# Mutating an antibody Fv against the addiction module toxin RelE

The target is the bacterial addiction module toxin RelE: MQVVYSQTSAKQLKKLPKNTQVKTLQIINKLKQNPLSGKPLQGGFKHLRSLRIWPYRIVYLFNSNNQTIFINVIQHRKDVYK

The starting Fv, numbered sequentially along each chain: VH: QVQLLESGAVLARPGTSVKISCKASGFTYTYSSSHWVKQRPGQGLEWIGGNDTDDGEVMYDPKFQGRVTITADTSTSTVFMELSSLRSEDTAVYYCARIVYNLEMYWGQGTLVTVSS VL: DIQMTQSPSSLSASVGDRVTITCKASQDIINVLSWYQQKPEKAPKSLIYYYNYLADGVPSRFSGSGSGTDYTLTISSLQPEDFATYYCLQGLKPPYTFGGGTKVEIK

A model of the two together, with the target as the first chain:
Amino acid sequence: MQVVYSQTSAKQLKKLPKNTQVKTLQIINKLKQNPLSGKPLQGGFKHLRSLRIWPYRIVYLFNSNNQTIFINVIQHRKDVYK
Amino acid sequence: QVQLLESGAVLARPGTSVKISCKASGFTYTYSSSHWVKQRPGQGLEWIGGNDTDDGEVMYDPKFQGRVTITADTSTSTVFMELSSLRSEDTAVYYCARIVYNLEMYWGQGTLVTVSS
Amino acid sequence: DIQMTQSPSSLSASVGDRVTITCKASQDIINVLSWYQQKPEKAPKSLIYYYNYLADGVPSRFSGSGSGTDYTLTISSLQPEDFATYYCLQGLKPPYTFGGGTKVEIK
């Protein structure tokens, strides 16, 4: 199982506080064991899934053909209501 | 319905500047980037630059560095590209594009810029 | 900078033919490659992202494959509406770079 970071997500990861970086990497390691564990994104992004790591979420794509998790973005949640 | 609407065609003289706008509507605006792409008549696509709407970081292809400025107005969901010191080879269609979740790209209709003396 | 070499630059094919278009990157792009269709006087449309995922509304006759530096777009049974120019784009590292395009003519 390979993990590949987009340029955006690599930059976002490096900007996180160190304790949050550690938690994020731990969640990504767990994702390697169950790559479909994230919730599917809605609104026409049928191949994308997300996992929460408060106050952030990880948006990723799992490609079973090459056993790769592609980390698209690691984004701060800006909408607290919805 | 995600839509990107660019400003109208421009006729410009060499040595002047042009500023093109690109207004987004229908976006669930979260963590997108904006990009500008040039296409000369009968030619292929060329990336000019873009900005990360999350942190405002702007990047340019070195070929355009120093002549291009990309800015954004988040209150109107509009991105701008200004190209200065225009030359005849800048005659092209300029597309704005937005990438959502670093994956899906949405395109504007294109803005024709004609540079003639 | 990553160079993208797309081939062929043009081709002619009949309706029903299998069409194959290739892009070669100057270095490994780790499947971060997309394909676009552009018809005359129109903006490009997304066909495939992350080397082999079809964009919404794209017919299943389109497929992507490849790895490392070598990527392929395939149209399994060419249709009249597939007359267009096709571009690959590497999205791994700025400056992002397009292939030179492949014009598909239907005869």

All structures and binding effects here are predicted by computation and are not experimental results.

## Heavy-chain E57D/V100I

Does heavy-chain E57D/V100I hold the target as well as the starting design? Yes, and it is predicted to hold even better. In CDR-H2, E57 forms a salt bridge with target K11, while the shorter D57 pairs with both K11 and K15. In CDR-H3, isoleucine keeps valine's contact with target F45, which heavy-chain Y29 now also meets. Either mutation could be responsible, and both enter the new parent.

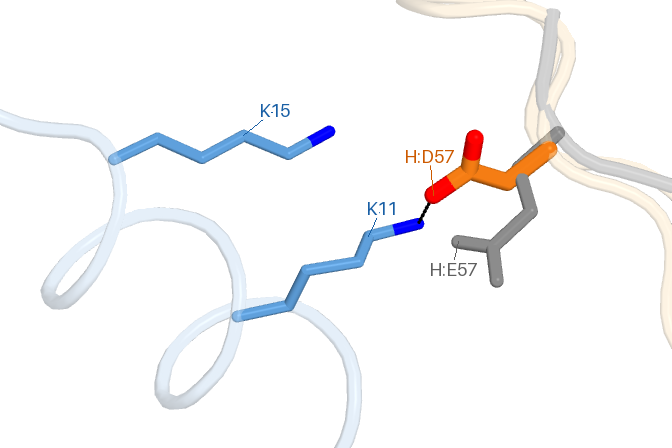
Heavy-chain E57D beside target K11 and K15, with the old side chain gray, the new one orange and target residues blue. Here and below, any dashes link polar atoms that lie close in one sampled model; the text follows the consensus of the predictions, so the two can differ.

## Heavy-chain Y101R and light-chain N52A

Does binding go down after heavy-chain Y101R and light-chain N52A? Yes, the prediction drops sharply, and the complex cannot be modelled reliably. In the parent, Y101 of CDR-H3 lies against target L41, F45, L48, V59 and V73, and hydrogen-bonds to R57 and, through its backbone, N72. A charged arginine probably suits that greasy patch badly. But alanine also cannot make light-chain N52's hydrogen bond to target N63, so the blame is unresolved. The parent stays.

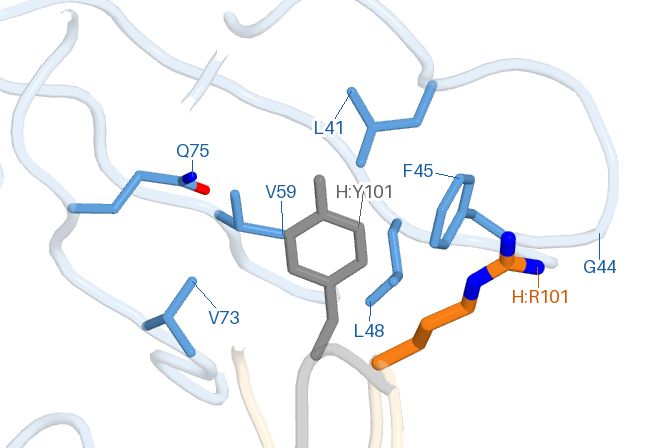
Heavy-chain Y101R with target L41, F45, L48, V59 and V73.

## Heavy-chain D57Q and light-chain Y53T

Is heavy-chain D57Q with light-chain Y53T a favourable change? No, it is predicted to be very unfavourable, with no dependable structure to inspect. Glutamine lacks the charge that draws D57 to target K11 and K15. Threonine may be too short to replace Y53, which extends from CDR-L2 over target H47, L61 and N63 and hydrogen-bonds to the F62 backbone. We cannot separate these effects, and neither mutation is kept.

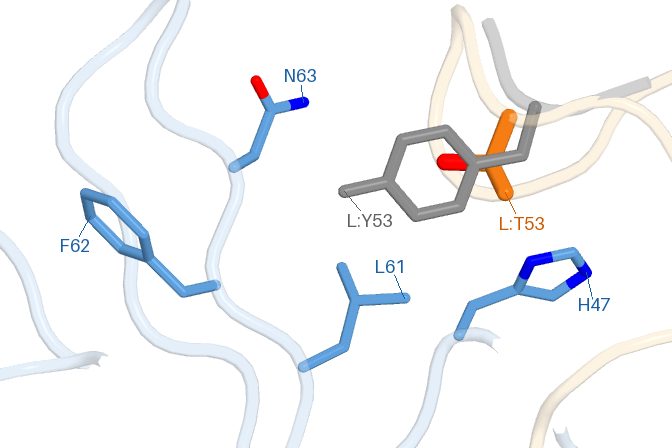
Light-chain Y53T with target H47, L61, F62 and N63.

## Light-chain Y53L

Is it true that light-chain Y53L binds more poorly than the parent? No, it is predicted to bind more strongly. Leucine gives up tyrosine's contacts with target F62 and N63 but still covers H47 and L61. Meanwhile, the light-chain L54 backbone gains a hydrogen bond to target H47, light-chain N31 gains one to N66, and heavy-chain N102 settles against N72. A compact hydrophobic side chain may let the neighbouring loops seat better. This becomes the parent.

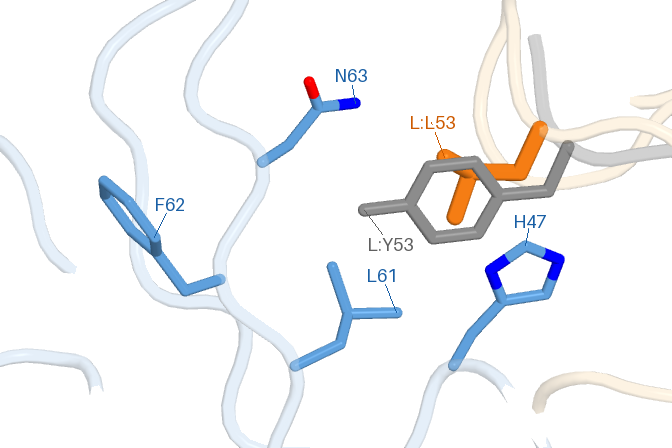
Light-chain Y53L with target H47, L61, F62 and N63.

## Heavy-chain D55G/D57N

Could heavy-chain D55G/D57N weaken the interaction? Probably not, since predicted binding stays similar. Yet D55 loses its salt bridges to target K11 and K15, and D57 loses the one it has to K11 in this parent. Even heavy-chain D52 lets go of K11, and N102 slips from target S6 and N72. Perhaps these charge pairs gain little over contact with water. With no improvement, the parent stands.

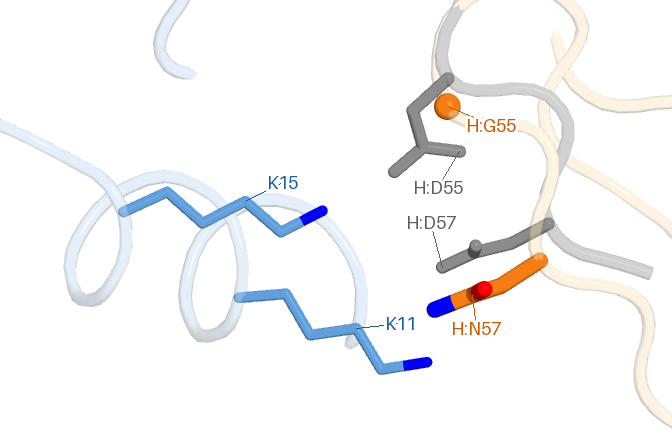
Heavy-chain D55G/D57N with target K11 and K15.

## Heavy-chain T28R and light-chain I30V

Are heavy-chain T28R and light-chain I30V enhancing, neutral or detrimental? The pair is predicted to be neutral. Neither threonine nor arginine at this CDR-H1 position engages the target consistently. In CDR-L1, I30 rests against target V4, which the smaller valine only grazes. Heavy-chain N102 again loses target S6 and N72, suggesting those contacts are dispensable. The pair is not carried forward.

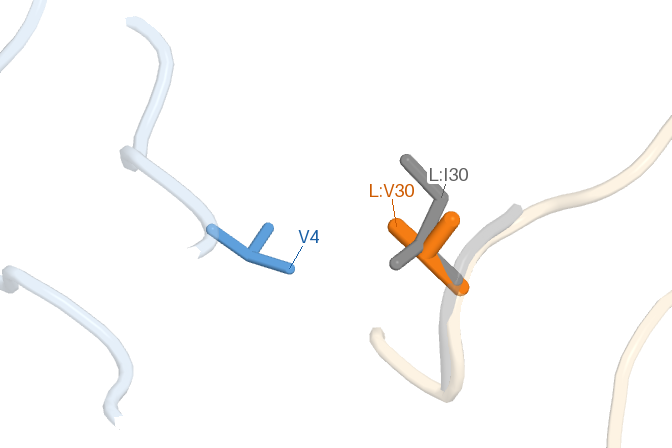
Light-chain I30V with target V4.

## Heavy-chain I100L and light-chain L54R

With heavy-chain I100L and light-chain L54R, does the Fv hold on as well as before? No, it is predicted to hold far less well, and its placement becomes uncertain. Leucine branches differently from the isoleucine that meets target F45. L54 binds target H47 through its backbone, which arginine could also do in principle. The parent's contacts therefore offer no clear explanation for so large a loss. Both mutations are dropped.

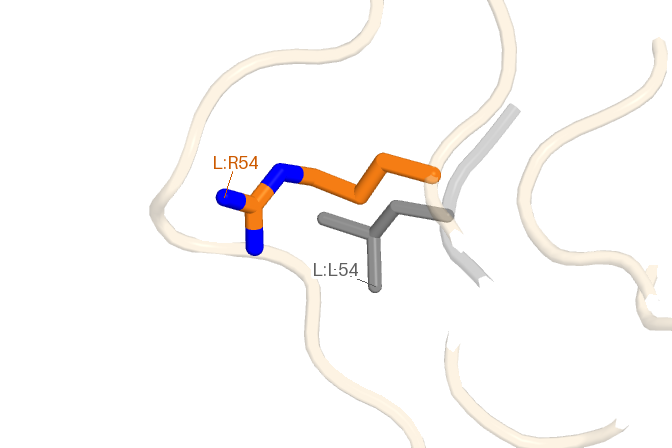
Light-chain L54R, with no target residue near enough to be drawn.

## Light-chain N52L

After light-chain N52L, does binding go down? Yes, in the prediction it does. The asparagine amide in CDR-L2 hydrogen-bonds to target N63, whereas leucine has no polar group and merely brushes N63 and N65. Light-chain Y51 also loses target N66, and heavy-chain N102 loses packing against S6 and N72. Heavy-chain Y31 gains a hydrogen bond to target T8, but that does not compensate. This polar patch seems to prefer asparagine, which stays.

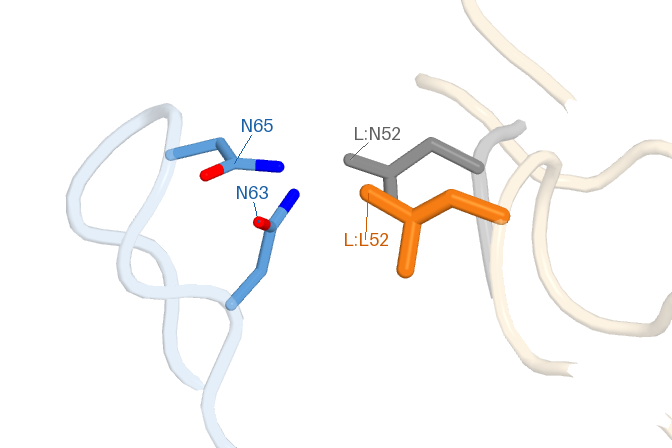
Light-chain N52L with target N63 and N65.

## Light-chain Y51R

Would you call light-chain Y51R favourable for binding? It is predicted to be unfavourable. Tyrosine lies against target N66, while arginine only skims N65 and N66. Nearby, light-chain N31 loses its hydrogen bond to N66 and light-chain Y50 loses contact with target N63. The ring may steady this group of contacts in a way that a flexible, charged side chain cannot. Y51 is retained.

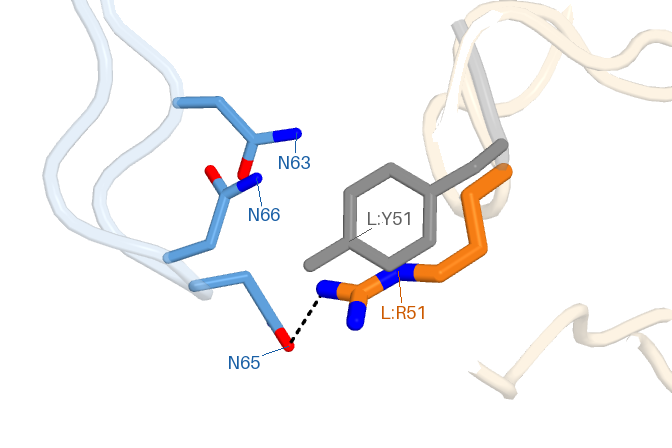
Light-chain Y51R with target N63, N65 and N66.

## Heavy-chain Y31L/D57N

Suppose a colleague expects heavy-chain Y31L/D57N to bind more poorly than the parent: do you agree? The prediction does. Y31 in CDR-H1 spans target T8, V73 and Q75, but leucine manages only a faint touch on Q75. N57 loses the salt bridge to target K11. Since D57N was tolerated alongside D55G, the missing ring is the likelier cause, though this trial does not isolate it. The parent is unchanged.

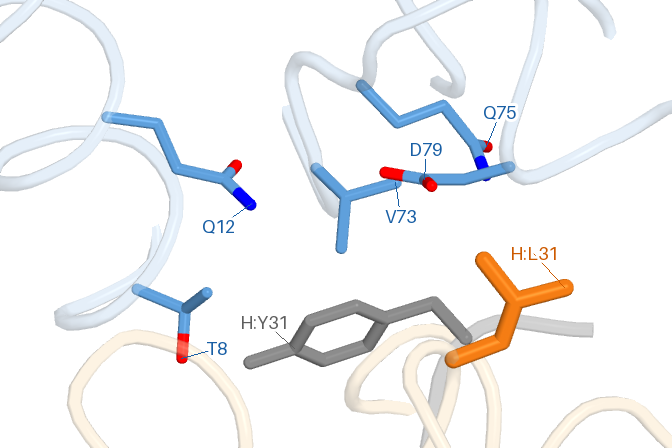
Heavy-chain Y31L with target T8, Q12, V73 and Q75.

## Light-chain Y50V

Could light-chain Y50V weaken the interaction? Yes, the modelled binding is weaker. Tyrosine in CDR-L2 covers L61, N63 and F70 on the target's strands. Valine loses F70 and hardly reaches the others, and the hydrogen bond from light-chain N31 to target N66 disappears. Valine is hydrophobic but apparently too small for this surface, so Y50 stays.

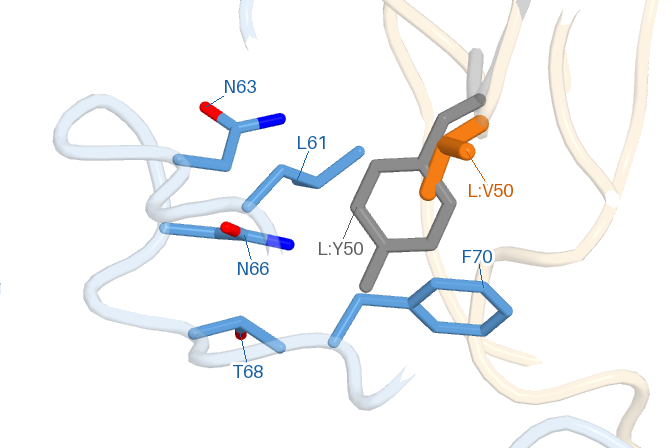
Light-chain Y50V with target L61, N63, N66 and F70.

## Heavy-chain Y101S

How would you classify heavy-chain Y101S: enhancing, neutral or detrimental? It is predicted to be severely detrimental, leaving no trustworthy bound arrangement. This time the position changes alone. Serine keeps a hydroxyl but has no ring to fill the space among target L41, F45, L48, V59 and V73, and is probably too short to reach R57. We can infer that Y101 anchors the interface, and it remains.

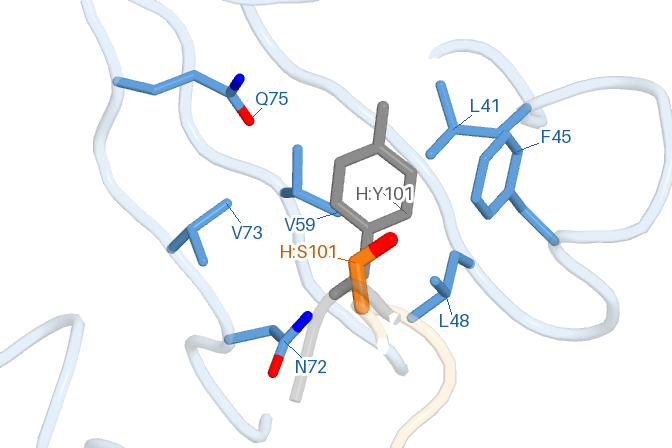
Heavy-chain Y101S with target L41, F45, L48, V59, N72 and V73.

## Light-chain Y50I

Does light-chain Y50I keep the parent's grip on the target? No, the predicted grip is looser. Isoleucine keeps target F70 but loses L61 and N63. Hydrogen bonds from light-chain N31 to target N66 and heavy-chain N102 to target S6 also go, as does the salt bridge between light-chain D56 and target K46. Together with valine, this suggests the site needs the breadth of a ring. The parent keeps its tyrosine.

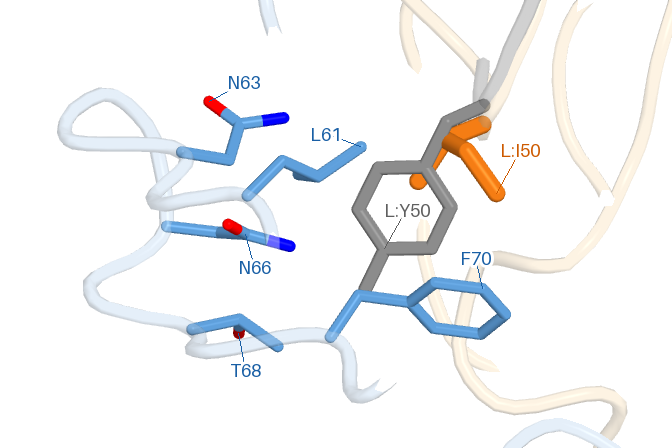
Light-chain Y50I with target L61, N63, N66 and F70.

## Heavy-chain Y31T/D57Y

Does binding fall with heavy-chain Y31T/D57Y? Yes, it is predicted to fall. Threonine keeps none of Y31's contacts with target T8, V73 and Q75, and Y57 finds no lasting replacement for the K11 salt bridge. Light-chain D56 and P94 also lose target K46 and Q7, respectively. The result fits a need for the ring at position 31, although position 57 again changes with it. Neither mutation is adopted.

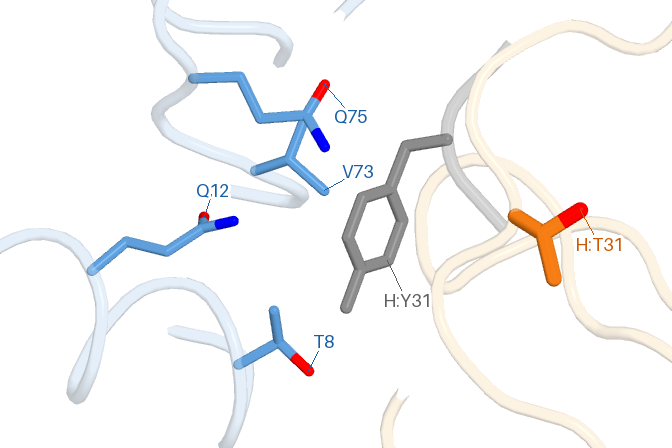
Heavy-chain Y31T with target T8, Q12, V73 and Q75.

## Heavy-chain Y29D/I100V

Is heavy-chain Y29D/I100V a favourable change? Yes, predicted binding improves. In this parent, Y29 of CDR-H1 leans on target V80 and Y81; aspartate leaves them and makes only slight contact with target R57. Position 100 returns to valine and still meets target F45, while heavy-chain N102 loses contacts with S6 and N72. Attraction between D29 and R57 is conceivable, but the contacts do not account for the gain. Both mutations pass into the new parent.

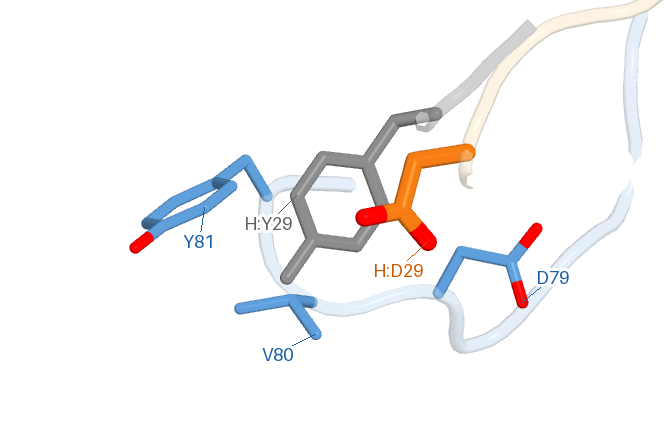
Heavy-chain Y29D with target D79, V80 and Y81.

## Heavy-chain I99L and light-chain I30L

Is it true that heavy-chain I99L with light-chain I30L binds more poorly than the parent? No, binding is predicted to be stronger. Position 99 in CDR-H3 has no persistent target contact with either residue, and light-chain L30 meets target V4 as isoleucine did. Subtle changes in fit or loop shape are possible, but the contacts reveal no cause. The two are carried forward together.

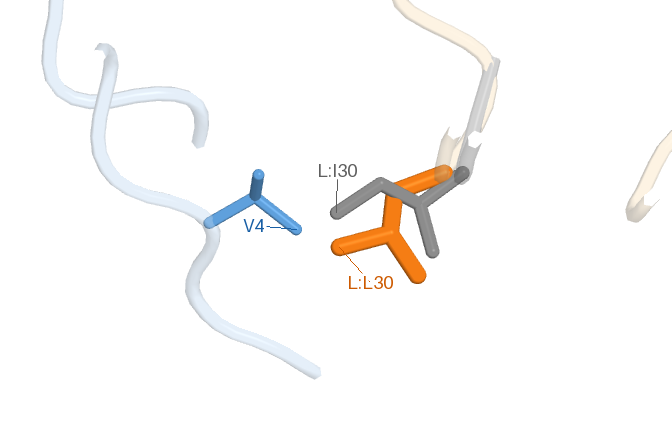
Light-chain I30L with target V4.

## Heavy-chain Y101V/N102S

Might heavy-chain Y101V/N102S weaken the interaction? Yes, and the predicted loss is large. Of tyrosine's contacts, valine keeps only target V59 and the backbone hydrogen bond to N72. In this parent, N102 touches target S6 and hydrogen-bonds to T8 and the N72 backbone; serine meets F45 instead. Heavy-chain T30 and V100 lose target F45, and L103 loses L61. Given Y101S, the missing ring could be enough to explain this, though N102S may contribute. The parent stays.

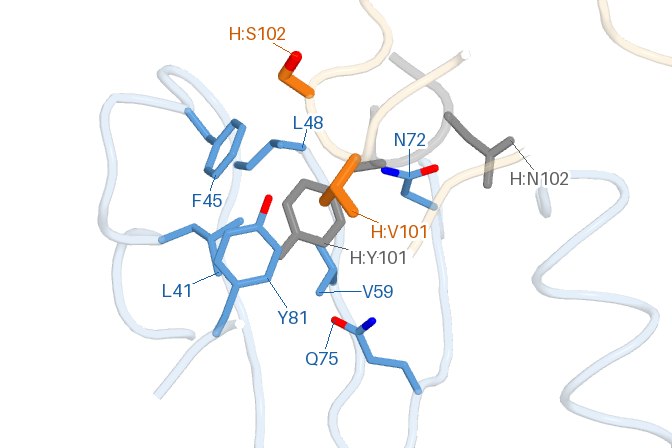
Heavy-chain Y101V/N102S with target L41, F45, L48, V59 and N72.

## Heavy-chain S34N and light-chain N52K

Are heavy-chain S34N and light-chain N52K enhancing, neutral or detrimental? They are predicted to be detrimental. Position 34 in CDR-H1 stays out of regular contact, and lysine preserves N52's hydrogen bonds to target N63 and N65. However, light-chain N31, Y50 and Y51 all lose target N66, despite new bonds from Y51 to target N63 and heavy-chain D57 to target K15. The longer lysine may disturb its neighbours, or S34N may act indirectly. Neither is kept.

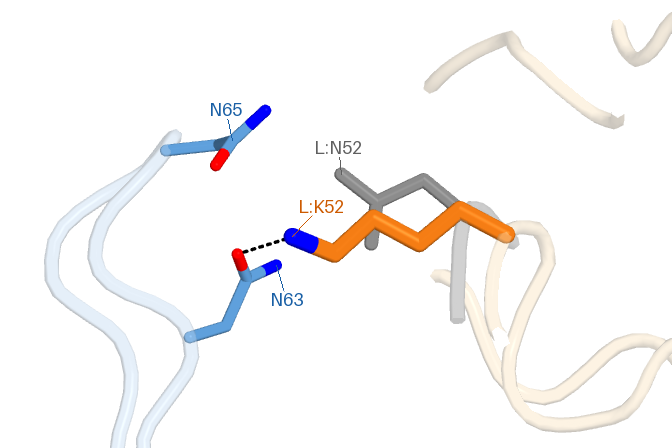
Light-chain N52K with target N63 and N65.

## What RelE wants from a binder

The best design carries heavy-chain Y29D/E57D/I99L and light-chain I30L/Y53L. It is predicted to bind far better than the start, with a confidently modelled interface.

Its sequence: VH: QVQLLESGAVLARPGTSVKISCKASGFTDTYSSSHWVKQRPGQGLEWIGGNDTDDGDVMYDPKFQGRVTITADTSTSTVFMELSSLRSEDTAVYYCARLVYNLEMYWGQGTLVTVSS VL: DIQMTQSPSSLSASVGDRVTITCKASQDILNVLSWYQQKPEKAPKSLIYYYNLLADGVPSRFSGSGSGTDYTLTISSLQPEDFATYYCLQGLKPPYTFGGGTKVEIK

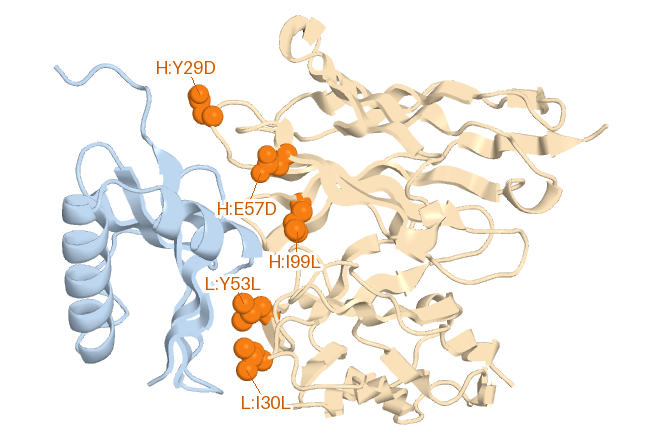
The final complex, with the target pale blue, the binder pale orange and side chains that differ from the start as orange spheres.

Above all, the predictions favour tyrosine at heavy-chain 101, filling the hydrophobic patch around target F45, L48 and V59 and bonding to R57. Heavy-chain V100 and L103 flank it with nonpolar contacts. Every variant with a small or charged residue at 101 fares far worse.

In the light chain, they favour the broad Y50 ring over target L61 and F70, a compact L53 against H47 and L61, and Y51 and N52 along the N63, N65 and N66 patch. Smaller aliphatic residues at 50, arginine at 51 and leucine at 52 are best avoided.

Heavy-chain Y31 against target T8 and V73 also seems worth keeping, as does a nonpolar light-chain 30 against target V4, though both rest on paired mutations. Heavy-chain aspartates 52, 55 and 57 complement target K11 and K15, yet their salt bridges can be lost with little predicted cost. The predictions thus give priority to well-fitted rings and hydrophobic side chains over additional charge pairs.